# A nanobody against an AraC family regulator

The target is an AraC family transcriptional regulator from Xanthomonadaceae, or possibly one domain of it. Its site draws on helices, strands and loops, and mixes aromatic and aliphatic side chains with acidic ones.

Target sequence: MRDALELAAVRVTGGYLRPQTLVDGYLRLQAWIDENGIERNTSLLLGMSMDDPDIVPLEDCRYDFACTVPATIKRESGIRRTQIPAAHWATLNCVGDISIVEDAWTHLFRDWLPTSGWQAAALPAIEIFHQRPEVIGWDRFDLDCCLPVVPLAVG

Starting nanobody: QVQLQESGGGLVQAGGSLRLSCAASGNLSSRYLMGWYRQAPGKEREFVAGILRNGKAYYADSVKGRFTISRDNAKNTVYLQMNSLKPEDTAVYYCAVIHISPMAPFPLSIYWGQGTQVTVSS

Residues are numbered sequentially along each chain, not by an antibody scheme. The structures and the effect of every mutation are computed, not measured.

## CDR3 and CDR1

Tyr111→Gln, at the end of the binder's CDR3, is predicted to make no difference to binding. Neither side chain keeps a steady hold on the target. A backbone hydrogen bond from binder Ser101 to target Tyr16 disappears at no evident cost, and the starting design remains the running best.

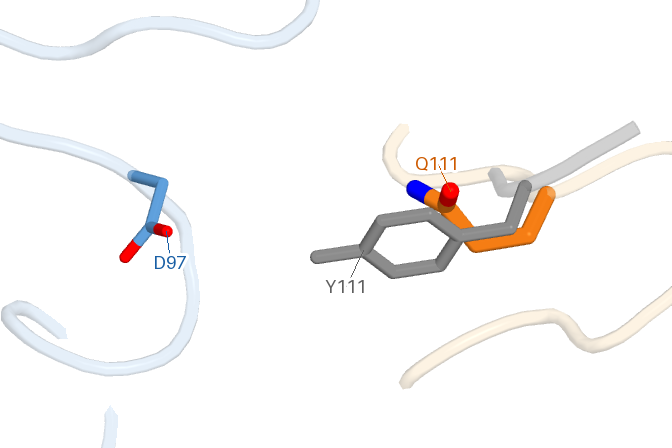
Tyr111→Gln is shown with target Asp97, the old side chain in gray, the new in orange and the target in blue. In every panel, a dashed line is a polar contact in that particular model; the text goes by what most predictions agree on, which may be fewer bonds.

Against the running best, the CDR3 variant Ser101→Gly/Pro107→Gln ties on predicted affinity and is set aside. Gly101 loses the backbone bond to target Tyr16, while Gln107 gives up proline's packing against target Leu22 and only grazes target Phe141. Neither original side chain seems essential at this stage.

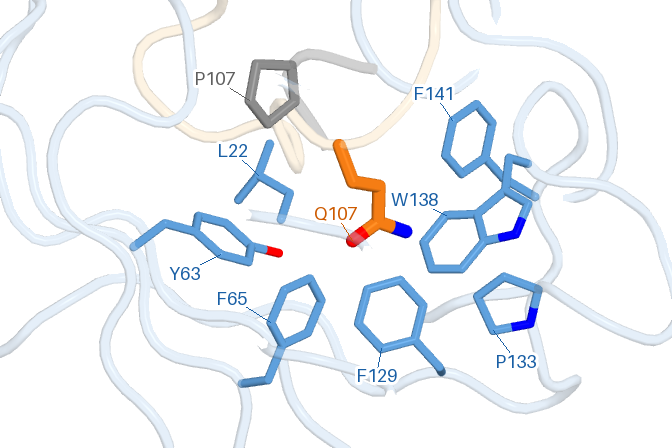
Pro107→Gln is shown among target Leu22, Trp138 and Phe141.

For Ser29→Ala in CDR1, the predicted effect on binding is neutral. Both residues merely brush target Glu102, so the hydroxyl apparently contributes little. Serine stays.

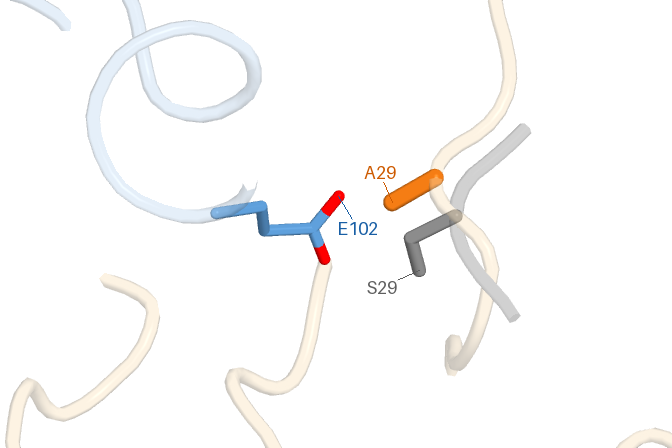
Ser29→Ala is shown beside target Glu102.

If Leu33→Asp/Pro107→Thr goes ahead, the running best is expected to be by far the better binder, so the pair is dropped. Leu33 in CDR1 and Pro107 in CDR3 rest against target Leu58 and Leu22 respectively, whereas the variant cannot be placed reliably. Since position 107 tolerates glutamine, a charge facing target Leu58 is the likelier cause, though this step does not isolate it.

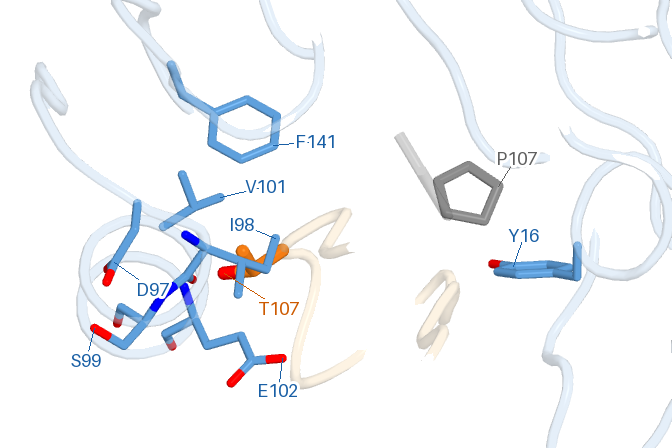
Pro107→Thr, laid onto the earlier design's pose, is shown with target Tyr16, Ile98 and Phe141.

## Along the CDR3 loop

Carrying Pro102→Arg/Met103→Phe, the modelled complex appears more stable and becomes the running best. Where proline lies against target Pro53, Arg102 forms a salt bridge with target Asp52 and a backbone hydrogen bond to target Ser49. Phe103 keeps methionine's contacts with target Trp105 and Phe109 and also reaches Ala125. A cation suits the acidic loop and a ring suits the aromatic patch, but their contributions cannot be separated.

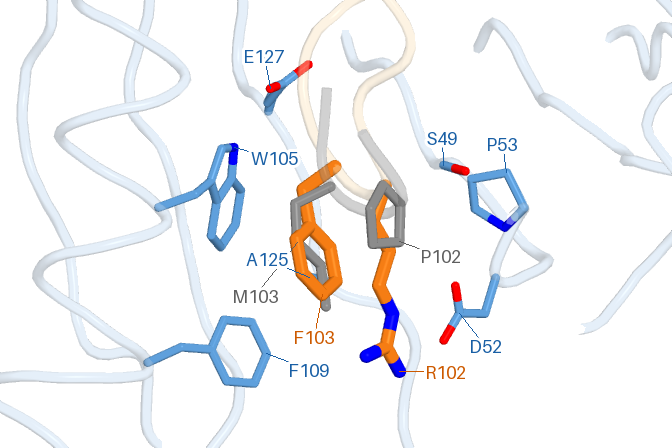
Pro102→Arg/Met103→Phe is shown with target Ser49, Asp52, Trp105 and Phe109.

His99→Tyr/Pro105→Ala is expected to leave binding unchanged and is not kept. Tyr99 retains histidine's contact with target Ile98 and adds target Glu102. Ala105, with the amide hydrogen that proline lacks, exchanges a faint contact with target Tyr63 for a backbone bond to target Glu127. These additions bring no evident benefit.

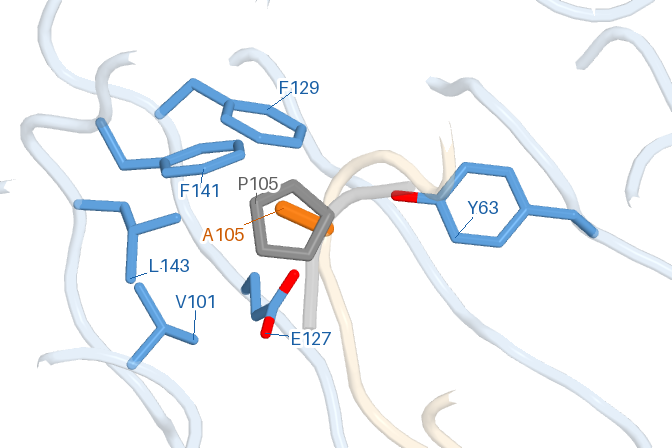
Pro105→Ala is shown with target Tyr63, Glu127 and Phe129.

The Ser101→Phe variant ties with the running best on computed affinity, so serine stays. The backbone bond to target Tyr16 persists, and the ring meets target Val101, Glu102 and Trp105. Packing lost elsewhere, against target Tyr16, Val23 and Phe65, may offset this.

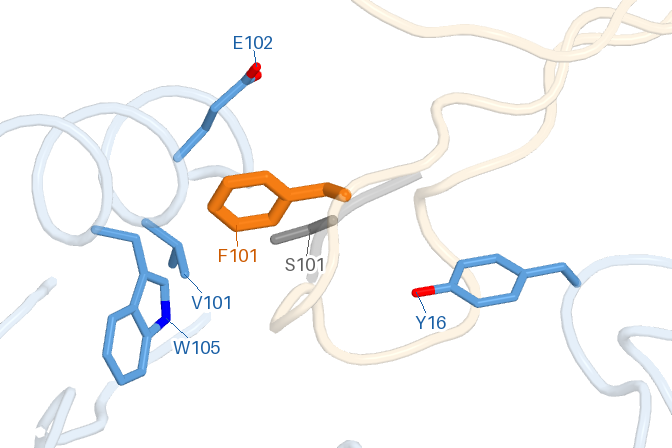
Ser101→Phe is shown with target Tyr16, Val101, Glu102 and Trp105.

For Leu108→Arg, the binding prediction is neutral, and leucine is retained. Leucine touches target Pro19, Val23 and Trp138, while arginine keeps only Trp138. The wider hydrophobic contact seems dispensable here.

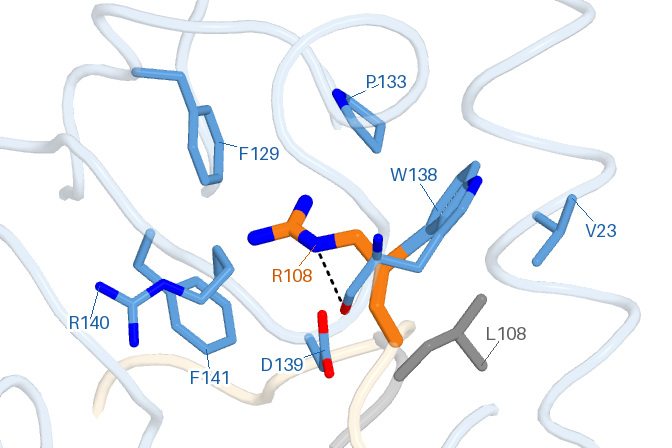
Leu108→Arg is shown with target Val23, Pro133 and Trp138.

With Phe106→Tyr, the running best is expected to be matched as a binder, and it stays. In this model phenylalanine only skims target Leu22, and tyrosine adds similarly faint contacts with target Ile98 and Glu102. A loosely seated ring may have room for a hydroxyl.

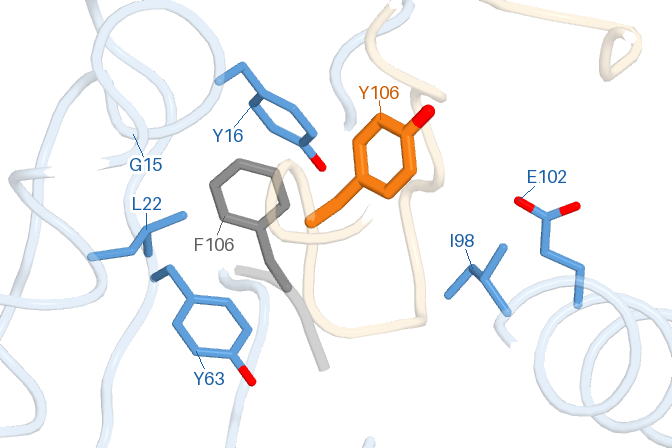
Phe106→Tyr is shown with target Leu22, Ile98 and Glu102.

## CDR1 and CDR2 around target Leu58

Carrying Leu33→Lys/Tyr58→Val, the modelled complex appears far less stable than the running best and is discarded. Binder Leu33 and Tyr58 both press on target Leu58. The tyrosine, in CDR2, also hydrogen-bonds to that residue's backbone and covers target Leu17, Pro57 and Glu59. The variant has no dependable pose, plausibly because lysine brings charge to a nonpolar contact, because valine lacks tyrosine's reach and hydroxyl, or both.

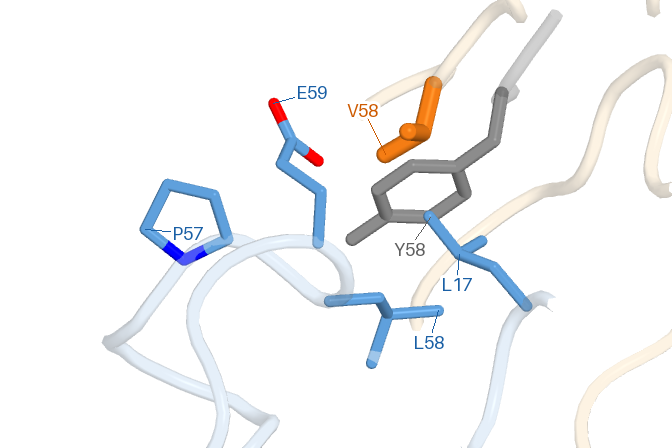
Tyr58→Val is shown with target Leu17, Pro57, Leu58 and Glu59.

## The edge of CDR1 and the centre of CDR3

Ser30→Lys/Ala104→Asp is predicted to improve binding, and both mutations are carried forward. Position 30 has no lasting target contact before or after. Ala104 lies against target Glu127; in a shifted pose, Asp104 meets target Ile98 and makes a backbone bond to target Tyr16. Binder Ser101 and Arg102 gain hydrogen bonds to target Glu102. This rearrangement may outweigh the aspartate's repulsion from nearby Glu127 and lost packing against target Leu58 and Pro19, but neither mutation can be credited alone.

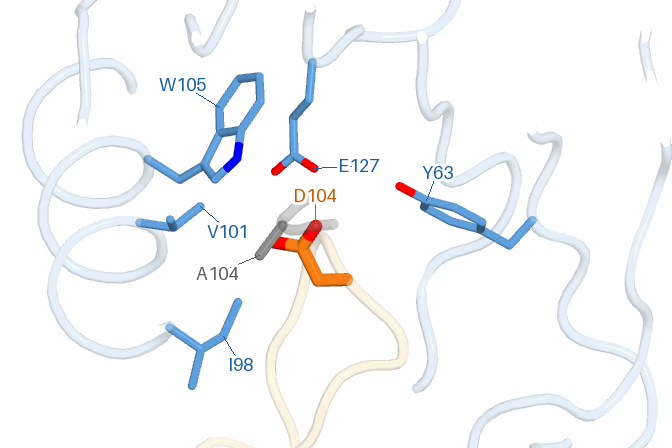
Ala104→Asp is shown with target Ile98, Trp105 and Glu127.

Against the running best, the Pro105→Leu/Pro107→Ala variant loses heavily on predicted affinity and is rejected. Pro105 nestles against target Tyr16, Leu22 and Tyr63, whereas leucine makes only glancing contacts. Position 107 just grazes target Ile98 either way. The pose moves, and the newly gained bonds to target Glu102 and Tyr16 vanish. Each proline is replaceable in an earlier step, so the cause may be leucine's bulk, the loss of both backbone restraints, or the loop's altered setting.

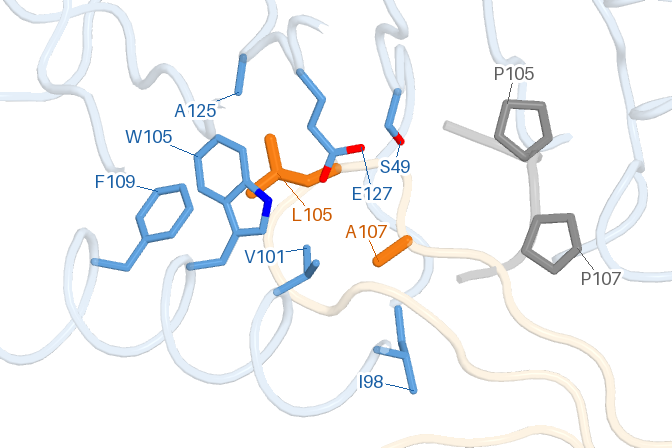
Pro105→Leu/Pro107→Ala is shown with target Ser49, Ile98 and Glu127, the old binder laid onto the new pose.

For Ser101→Phe, now alongside Lys30 and Asp104, the binding prediction is favorable, giving a new running best. The ring trades serine's hydrogen bond to target Glu102 for packing against that residue and target Trp105, and the backbone bond to target Tyr16 holds. The pose shifts again: binder Leu33 regains target Leu58, and framework Tyr37 bonds to the backbone of target Tyr16. Given the earlier tie, this mutation's value apparently depends on the surrounding sequence.

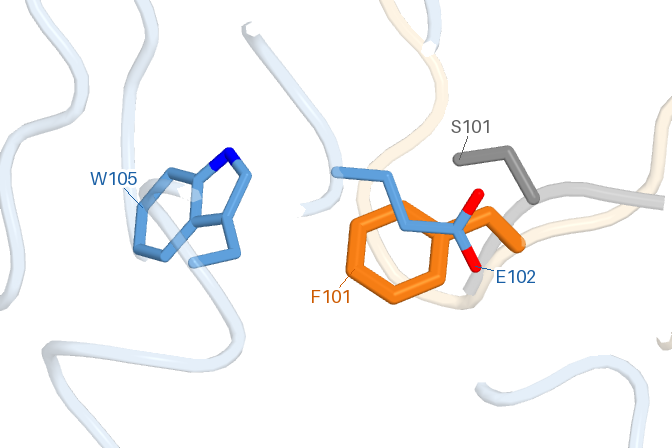
Ser101→Phe is shown with target Glu102 and Trp105.

If Ile100→Leu goes ahead, the running best is predicted to remain much the better binder, so isoleucine stays. It fits against target Tyr16, Pro53 and Leu58, whereas leucine misses Pro53. Binder His99 and Pro105 also lose packing. As the two side chains are isomers, shape probably matters beyond hydrophobicity.

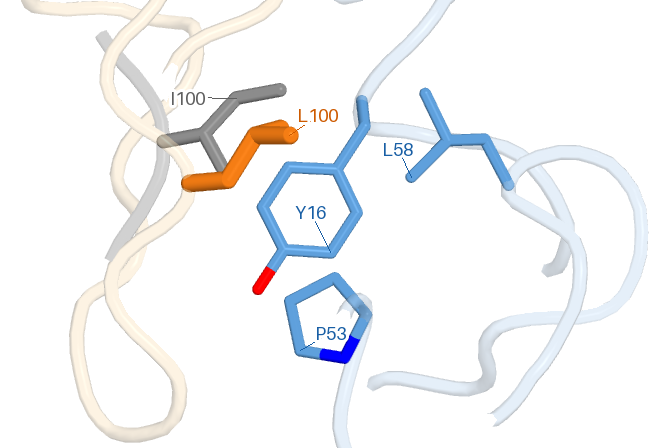
Ile100→Leu is shown with target Tyr16, Pro53 and Leu58.

Carrying Phe101→Gln, the modelled complex appears far less stable than the running best, and phenylalanine is kept. Glutamine preserves the backbone bond to target Tyr16 and contact with Glu102, but touches target Ile98 instead of Trp105. Hydrogen bonds from binder Tyr37 and His99 lapse, although binder Phe106 and Leu108 gain packing. This arrangement seems to rely on the ring, even though small residues serve in earlier ones.

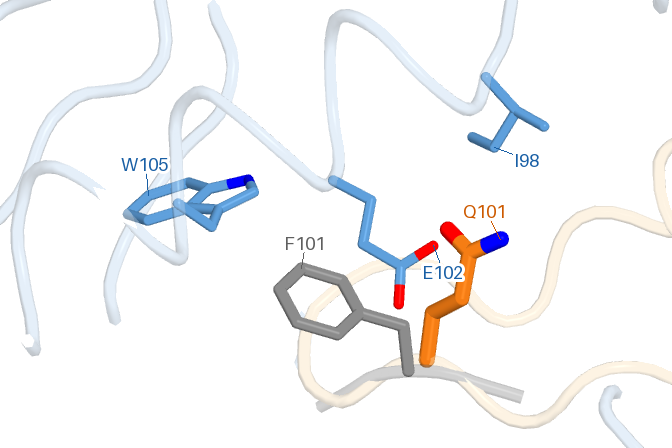
Phe101→Gln is shown with target Ile98, Glu102 and Trp105.

## The interface as a whole

The overall best design carries Ser30→Lys/Ser101→Phe/Pro102→Arg/Met103→Phe/Ala104→Asp. It is predicted to bind far better than the start, with a confidently modelled interface.

Final sequence: QVQLQESGGGLVQAGGSLRLSCAASGNLSKRYLMGWYRQAPGKEREFVAGILRNGKAYYADSVKGRFTISRDNAKNTVYLQMNSLKPEDTAVYYCAVIHIFRFDPFPLSIYWGQGTQVTVSS

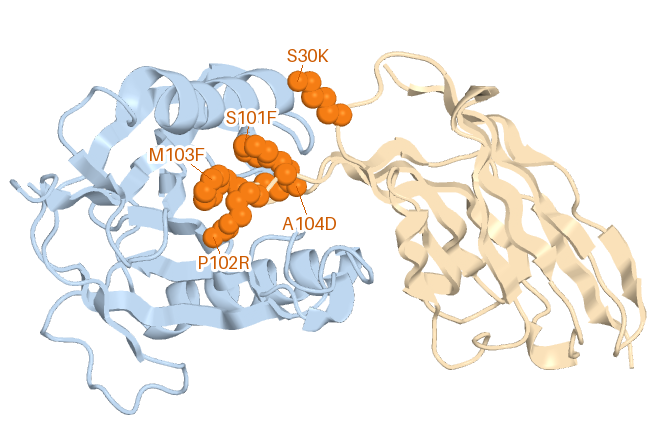
The final complex is shown with the target pale blue, the binder pale orange and the mutated side chains as orange spheres.

The predictions favor a binder whose CDR3 carries most of the interface. This means β-branched Ile100 against target Pro53, aromatic rings at 101 and 103 against target Trp105, and arginine at 102 beside target Ser49, Asp51 and Asp52. Phe101 helps only once Lys30 and Asp104 are present. Binder Pro105, Phe106 and Pro107 cover a largely nonpolar surface that includes target Leu22, Trp138 and Phe141. Outside CDR3, nonpolar Leu33 and aromatic Tyr58 hold target Leu58, while framework Tyr37 and Phe47 meet target Leu17.

The predictions disfavor leucine at 100 and glutamine at 101. On the evidence of paired mutations, they also argue against a charge at 33, a small residue at 58, and replacing the prolines at 105 and 107 together.